Redesigning a minibinder against a putative ATPase with chaperone activity

The target is a putative ATPase with chaperone activity from Bacillaceae, and the sequence shown may be one domain of it.

Target sequence: MCAKVTSIGLKGMEGYRLNVEVKTFVGNDSIRIVGLPDAAVKESKERISAALRSLGYTINGQRIIINLSPSEQKKSGPMFDLPMAIGVLLSLKEMVISIPENYGFIGALSLDGAIVPVEGMLPAVLSAKKLGIKRLYMPYDEKQPILEIEGLEIIYTSSLREVIENLEGRGGALFTPKTDKIDSHQSNYIDFQQVIGHWDTKKAMEVAAAGNTMC

Starting binder sequence: MRKEKIAELRKRPEEKIEGFPEEFRELIRAFPDDPDDLYRAQAVLKYAEYFYKKHEEENHHFSPEIREAYEELIKAAEEQIRLAREKRAAQ

Predicted structure:
């Protein structure tokens, strides 16, 4: 059971294509990250485990290995939580979909599965096109502009659940934050029951409350 | 002329732009060298306009030097977008 997810790593102002490869084995509950992760990247396993459990996913009885390539590149920063969590879900077959290679993911995870803004949004966006990324899932951040850029589709996200729903075809536009002079009313809100009909009711109610707030 | 000003500011990451906001410093470094790079020019413009506008709304004081630098960056990005679009239309 092996999954591959694309992200963007940063070396100064230059982005490089980072591949998250996840393989799962029967074993004790464990996540190990390899491929020259720094201490902060190694701590992602704790956030990923907690976020997945808070959404009702379990890694019990699983030994999970996450490889970050290119192997020779030192990886730093917390921006890889999101692509790693997606890779884990794919490897466990909790998501049964094919993610195009031109989708990229960046974002940090809170312990409850919220997606937290990270530094490096601008360099990542600037690098995405030359790295062959056509759709970029990245954190919503009220302190940053909402971009409409020719050549890149940006999906702003605030939770791992929202990303999962979007990837499974149940969510249209995940988020339409308020902007000062632009009334962005183009979000396609999917019917609450249609989007989350196979989650347990408690989690569905939590997502619906968050998804109905426009800022 | 605007490109010359931006190139001068870009050299300053190691020298004199420490007093500029971090987001501005990132934008100066990101401004495209390739005059036909419509993608990067658009990103730079949208970020610069957002931060410049947000500063004005929060009633903060840019120094005259920083304000002028933002305005020059915005104008340079706008011109580069216009020129790149004209070139593509002529093809």
């Amino acid at each position: 059971m092996c999954a591959k997810v694309t992200s963007i790593g940063l070396k100064g102002m230059e982005g490089y294509r980072l591949n998250v490869e996840v393989k799962t084995f029967v074993g004790n509950d464990s996540i190990r990250i390899v491929g020259l992760p720094d201490a902060a990247v190694k701590e992602s396993k704790e956030r990923i485990s907690a976020a997945l459990r808070s959404l009702g996913y379990t890694i019990n009885g699983q030994r999970i290995i996450i490889n970050l390539s290119p192997s020779e590149q030192k990886k730093s920063g917390p921006m890889f939580d999101l692509p790693m969590a997606i890779g884990v879900l794919l490897s466990l077959k909790e998501m049964v979909i094919s993610i195009p290679e031109n989708y990229g993911f960046i974002g940090a995870l809170s312990l409850d599965g919220a997606i937290v803004p990270v530094e490096g949004m601008l360099p990542a966006v600037l690098s995405a096109k030359k790295l062959g990324i056509k759709r970029l899932y990245m954190p919503y951040d009220e302190k940053q502009p909402i971009l409409e850029i020719e050549g890149l589709e940006i999906i702003y996200t605030s939770s791992l659940r929202e990303v999962i729903e979007n990837l499974e075809g149940r969510g249209g536009a995940l988020f339409t934050p308020k902007t000062d002079k632009i009334d962005s009313h183009q979000s396609n809100y999917i019917d609450f029951q249609q989007v989350i009909g196979h989650w347990d009711t408690k989690k569905a109610m939590e997502v619906a409350a968050a998804g109905n707030t426009m800022c | 002329m605007r490109k010359e000003k931006i190139a001068e500011l870009r050299k300053r990451p190691e020298e004199k732009i420490e007093g500029f906001p971090e987001e501005f410093r990132e934008l100066i470094r990101a401004f495209p060298d390739d005059p036909d790079d419509l993608y990067r020019a658009q990103a730079v413009l949208k970020y610069a306009e957002y931060f410049y506008k947000k500063h004005e709304e929060e009633n903060h004081h840019f120094s005259p030097e920083i304000r002028e630098a933002y305005e020059e960056l915005i104008k340079a990005a706008e011109e580069q977008i216009r020129l790149a679009r004209e070139k593509r239309a002529a093809q």

Every structure and every verdict on binding below is a computed prediction drawn from a modelled interface, not a laboratory measurement.

The first round tests Y50R on the starting design, and predicted affinity is far lower. Y50 sits on helix 3 of the binder, where its side chain hydrogen-bonds to the backbone of target E142 and its ring rests against target Q144 and P145. With arginine there, the model no longer places the binder with confidence, so no new contacts can be read. A likely reason is that a charged, flexible chain is a poor substitute for an aromatic ring beside a proline. The starting design remains the current lead.

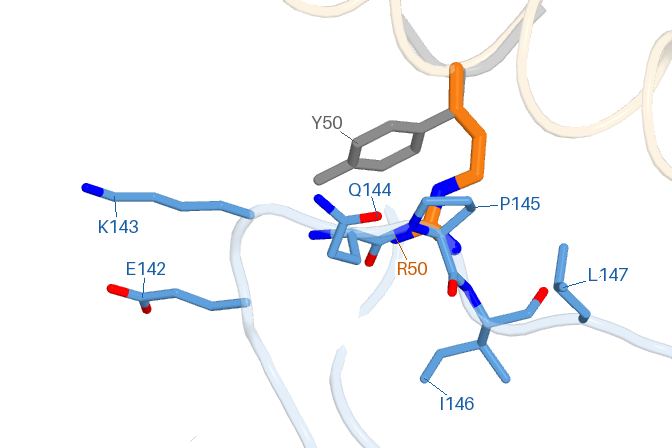
Y50R, with the old side chain in gray, the new one in orange and target residues including E142, Q144 and P145 in blue. Dashes in these pictures mark polar contacts in a single prediction; the text follows the consensus of the predictions, so the two can differ.

The second round makes the mutation Y47W, one helical turn before position 50. It comes out far behind in the prediction. In the lead, Y47 touches target L122, P145 and L147, bridging a helix and a loop of the target. Tryptophan is also aromatic, but the modelled pose becomes unreliable. The larger side chain may simply not fit a site that suits tyrosine. The lead stays as it was.

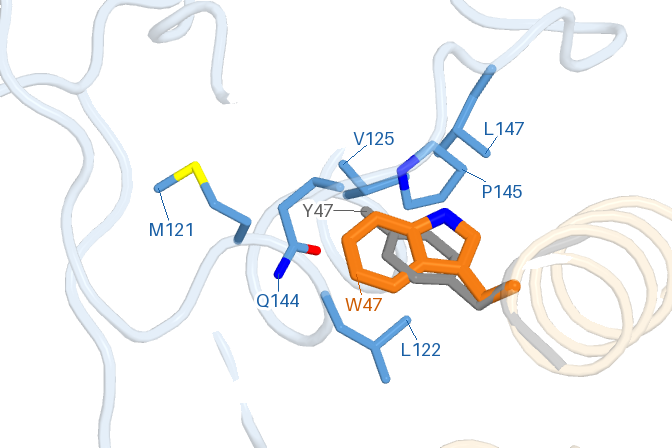
Y47W, shown with target residues including L122, P145 and L147.

The third round returns to position 50 with Y50F, and this time predicted affinity is higher. Phenylalanine differs from tyrosine only by lacking the hydroxyl group, so the hydrogen bond to the backbone of E142 disappears. The ring still lies against Q144 and P145 and now also meets target K143, while the whole pose shifts somewhat. It seems that the ring matters more here than the polar group. Y50F is carried forward as the new lead.

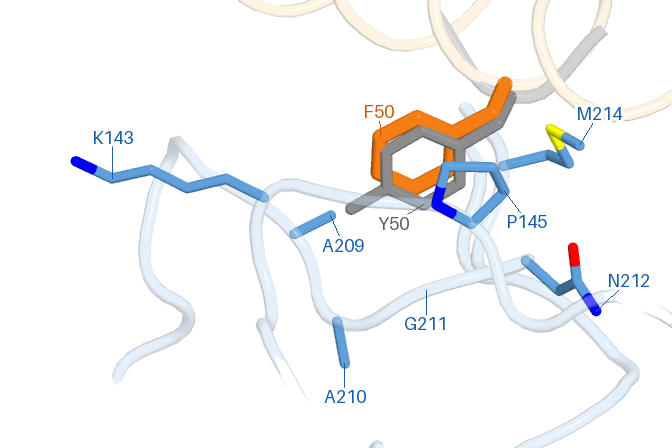
Y50F, shown with target residues including K143 and P145.

The next round combines K46Y and F50L, and predicted affinity is far lower. In the lead, K46 on helix 3 lies along target L147, and F50 covers K143, Q144 and P145. With both changed, no trustworthy pose remains. Leucine is greasy but has no aromatic ring, which may count against it at position 50; still, the two mutations came together, and the loss can't be assigned to either. The lead is unchanged.

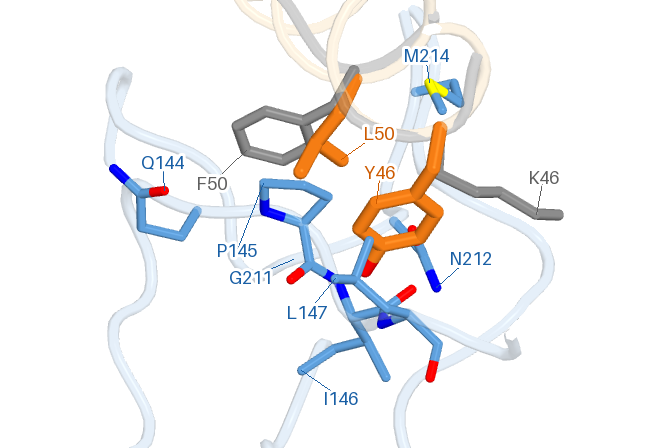
K46Y and F50L, shown with target residues including P145 and L147.

F50E and E58I are tried together next, and the pair falls far behind in the prediction. F50 holds its contacts with K143, Q144 and P145, whereas E58, further along helix 3, has no steady contact with the target. The model loses confidence in the binding pose. Replacing an aromatic ring with a negative charge next to P145 is a plausible cause, though E58I can't be excluded. Neither mutation is kept.

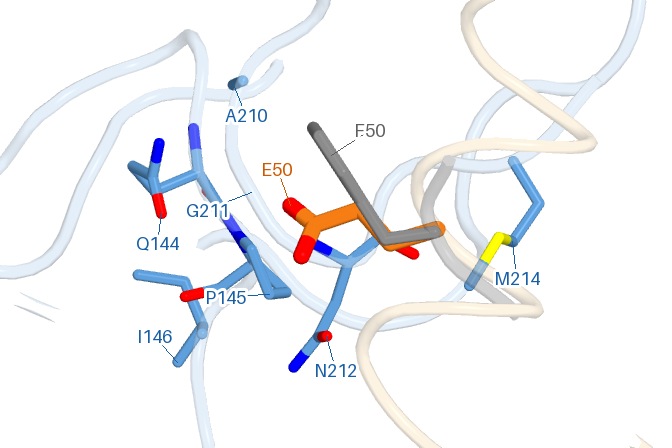
F50E, shown with target residues including Q144 and P145.

Another round changes helix 2 with E26Q, and predicted affinity is higher. E26 rests against target M13. Glutamine keeps that contact and adds one with L122, and nearby A30 now settles against target L126. Y39 gives up its packing against V125 as the pose shifts, but keeps its hydrogen bond to that residue's backbone. Glutamine is nearly the same size as glutamate but uncharged, which probably suits these greasy neighbours better. E26Q joins Y50F in the new lead.

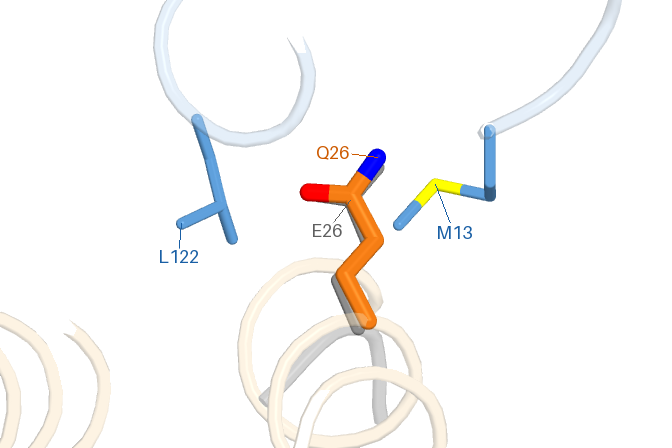
E26Q, shown with target residues M13 and L122.

The following round pairs L27G with F50L, and it comes out far behind in the prediction. L27, on helix 2, sits against target L122; F50 still covers K143, Q144 and P145. Glycine removes the first side chain entirely and leucine replaces the second ring, and the pose can no longer be trusted. Losing greasy surface at two contact points could explain this, but the round doesn't show which loss matters more. The lead stands.

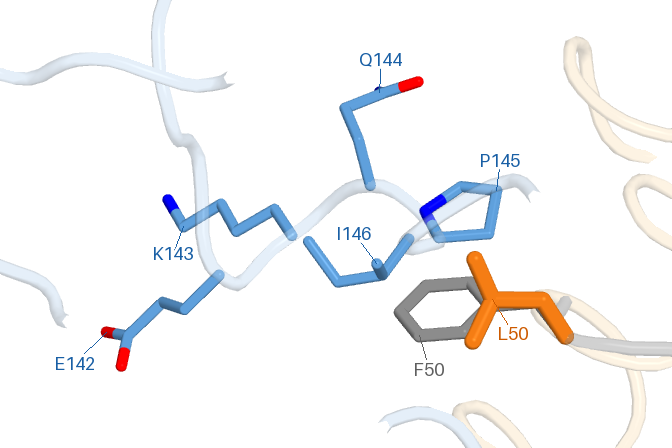
F50L, shown with target residues including K143, Q144 and P145.

Now K54W is tested alone, near the edge of the contact area on helix 3, and predicted affinity is far lower. K54 only brushes target E142 and K143. Tryptophan brings no dependable contact in exchange, and confidence in the pose collapses. One plausible reading is that a bulky, uncharged ring is unwelcome beside two charged residues. The lysine is kept.

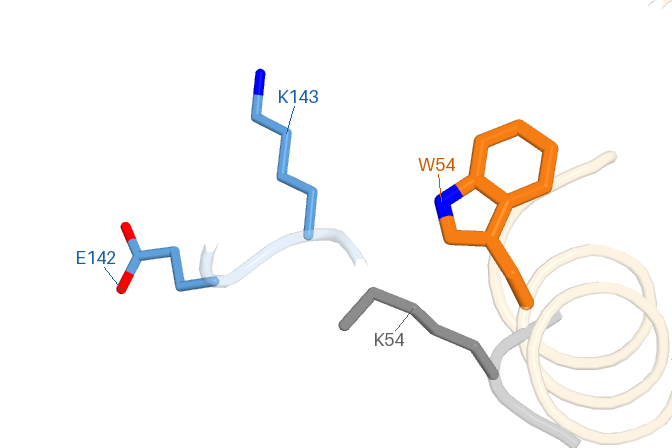
K54W, shown with target residues E142 and K143.

L27S and F50V go in together next, and the result is again far behind in the prediction. The same two contact points are affected: L27 against L122, and F50 against K143, Q144 and P145. Serine is small and polar, valine is greasy but smaller than phenylalanine, and the model finds no reliable pose. Reduced greasy contact is the likely theme, with the blame shared between the two sites. The lead does not change.

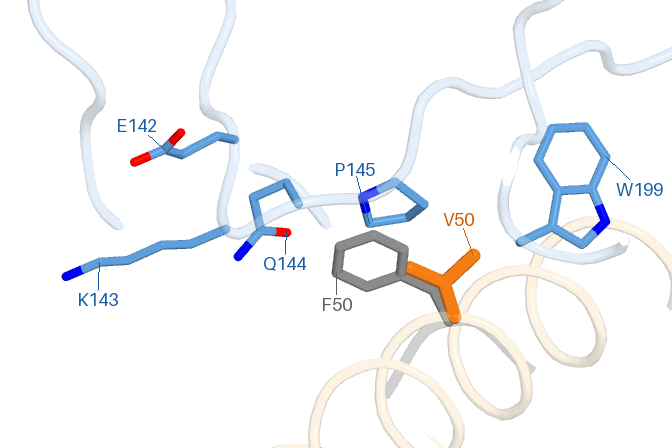
F50V, shown with target residues including K143, Q144 and P145.

K54R gives a milder test of position 54, and predicted affinity is about the same. Arginine, like lysine, is long and positively charged, and it grazes E142 and K143 just as lysine did. Keeping the charge and general shape probably explains why so little changes. With no gain to justify the swap, K54 stays in the lead.

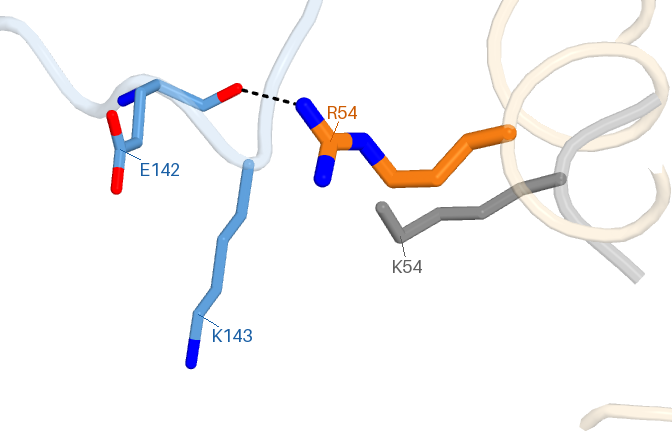
K54R, shown with target residues E142 and K143.

The neighbouring mutation, K53R, also leaves predicted affinity essentially level. K53 has no steady contact with the target. Arginine does reach one, resting on target F192 as the pose shifts, yet the prediction doesn't reward it. The contacts alone don't say why. The lead keeps its lysine.

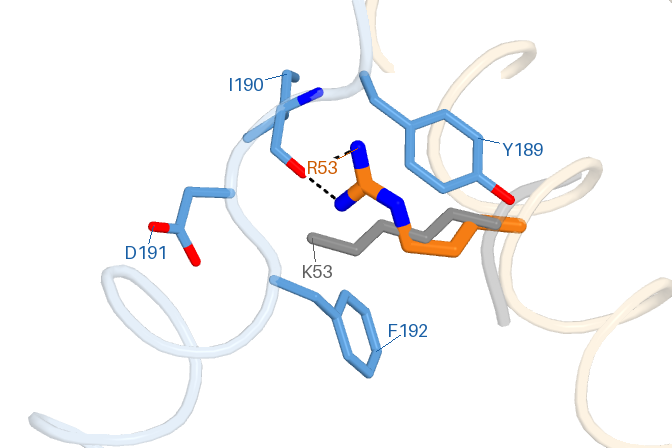
K53R, shown with target residues including F192.

A round with L27M and L38V comes out behind in the prediction. On helix 2, M27 makes only a glancing contact with L122 where leucine sat firmly. On helix 3, V38 loses the slight touch that L38 had on target E150. Elsewhere Y39 regains V125 and Y47 gains a hydrogen bond to Q144, but Q26 lets go of M13, A30 lets go of L126, and R40 moves near the like-charged K130. The weaker hold on L122 may contribute, though the paired mutations can't be separated. Both leucines remain in the lead.

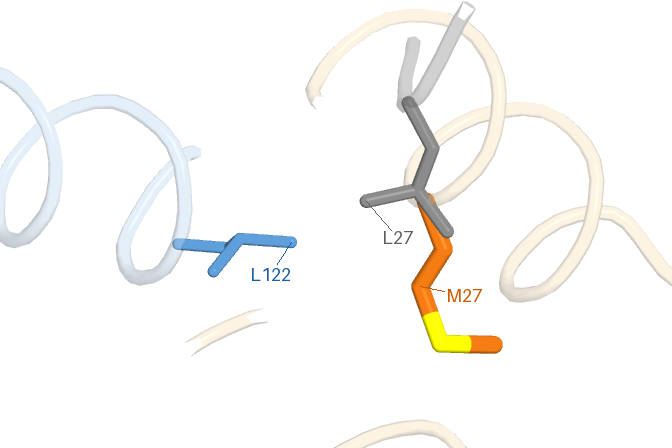
L27M, shown with target residue L122.

Y39F and A43I are introduced together on helix 3, and predicted affinity is higher. Y39 has a hydrogen bond to the backbone of V125 and lies against L126, K129, I149 and L152. Phenylalanine gives up the hydrogen bond but keeps all four of those neighbours. A43 merely grazes L126 and I149; isoleucine sits firmly against both and adds V125. Y47 also gains a hydrogen bond to Q144, while L27 loses its contact with L122. The extra greasy surface at position 43 is a reasonable explanation, but the gain belongs to the pair. Both mutations enter the new lead.

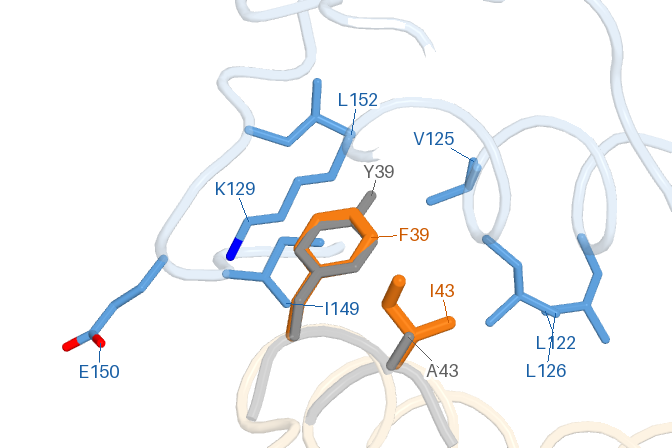
Y39F and A43I, shown with target residues including V125, L126 and I149.

Q42M follows, also on helix 3, and predicted affinity is about the same. Q42 lies against target I149, and its side chain hydrogen-bonds to the backbone of E150. Methionine loses that bond and only skims I149, and A30 drops its contact with L126. On paper this looks like a loss, yet the prediction hardly moves, and the contacts don't explain it. Glutamine is retained in the lead.

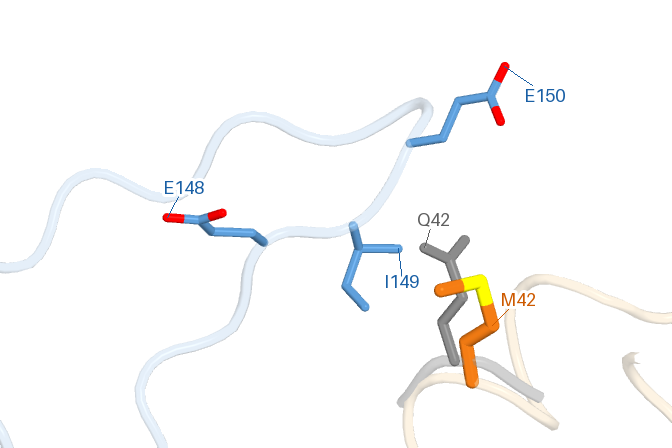
Q42M, shown with target residues E148, I149 and E150.

The pair F24L and K46Q comes out ahead in the prediction. Position 24, on helix 2, has no steady target contact before or after. At position 46, glutamine keeps lysine's place against L147 and adds a side-chain hydrogen bond to the backbone of E148. L27 also regains its contact with L122. The new hydrogen bond is a plausible source of the gain, but F24L may contribute in a way the contacts don't reveal. Both mutations are carried forward.

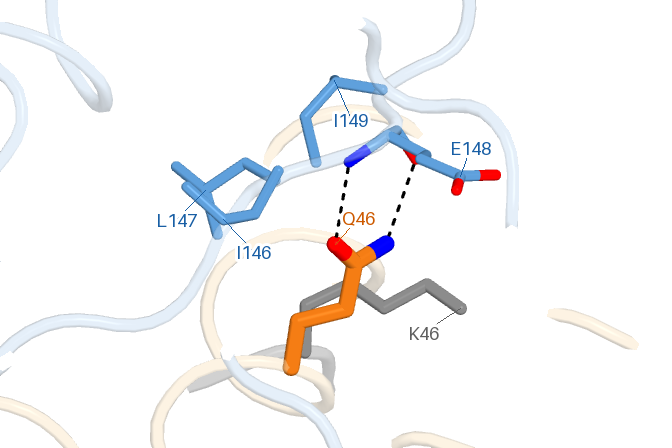
K46Q, shown with target residues including L147 and E148.

F39L and E57F are tried together, and the result is behind in the prediction. F39 touches L126, K129, I149 and L152; leucine holds on to only K129 and I149. Position 57 has no steady contact with either residue. The smaller, non-aromatic side chain at 39 probably covers less of the target, although E57F can't be ruled out as a cause. The lead keeps F39 and E57.

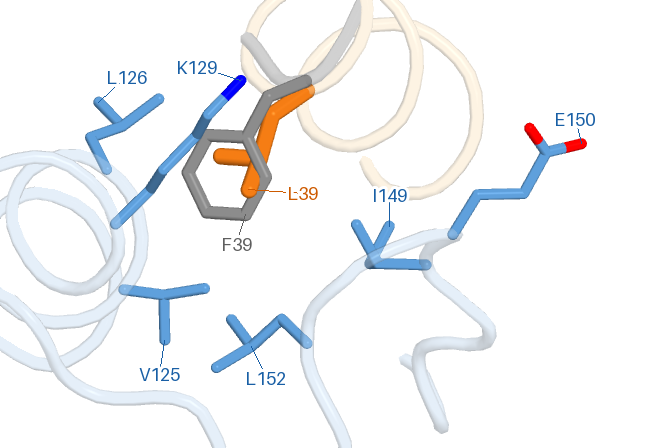
F39L, shown with target residues including L126, K129, I149 and L152.

A30S, on helix 2, leaves predicted affinity about the same. A30 just grazes L126. Serine, only slightly larger, skims M13, L122 and L126 without settling against any of them. Such a small change at a lightly used position would be expected to matter little. Alanine stays.

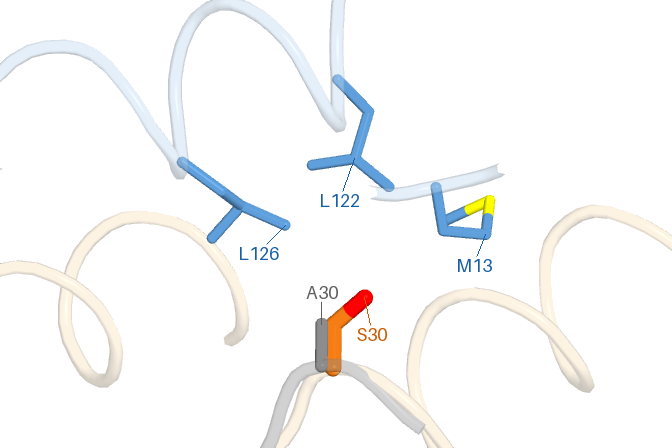
A30S, shown with target residues M13, L122 and L126.

The best design is therefore the lead from the F24L and K46Q round. It carries F24L, E26Q, Y39F, A43I, K46Q and Y50F, and its predicted affinity is far higher than that of the starting design.

Final binder sequence: MRKEKIAELRKRPEEKIEGFPEELRQLIRAFPDDPDDLFRAQIVLQYAEFFYKKHEEENHHFSPEIREAYEELIKAAEEQIRLAREKRAAQ

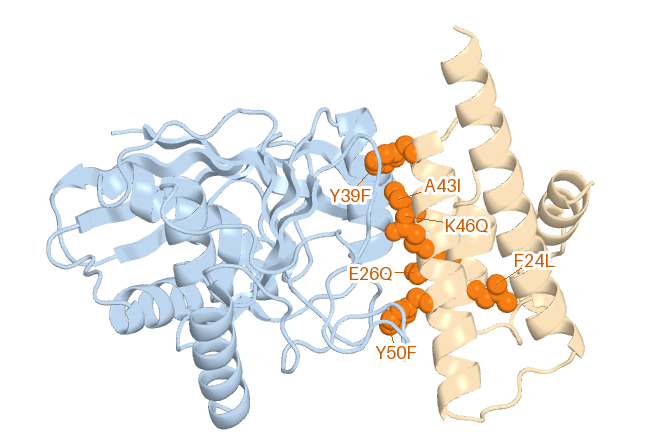
The whole final complex, with the target in pale blue, the binder in pale orange and the side chains that differ from the start as orange spheres.

Taken together, the predictions favor a binder that lays helix 3 along the target's greasy helix, around L122, V125 and L126, and its loop from K143 to E150, with helix 2 adding contacts at M13 and L122. Position 50 wants phenylalanine: tyrosine is predicted to be weaker and arginine far weaker, while leucine, valine and glutamate failed only alongside other mutations. Position 47 favors tyrosine over tryptophan. Position 39 appears to want an aromatic ring and position 43 a greasy, branched side chain, though their gain came as a pair and leucine at 39 was tested only with E57F. Leucine is the safest choice at 27, since every replacement fell behind, always in company. An uncharged glutamine is favored at 26, and probably at 46, where its benefit can't be separated from F24L. Positions 30, 42 and 53 tolerated the single changes tried. At 54, a long positive side chain is acceptable, but tryptophan is best avoided. Above all, the predictions advise against putting charge at position 50 or extra bulk at 47, and they show that a lost hydrogen bond can be affordable when a well-placed ring remains.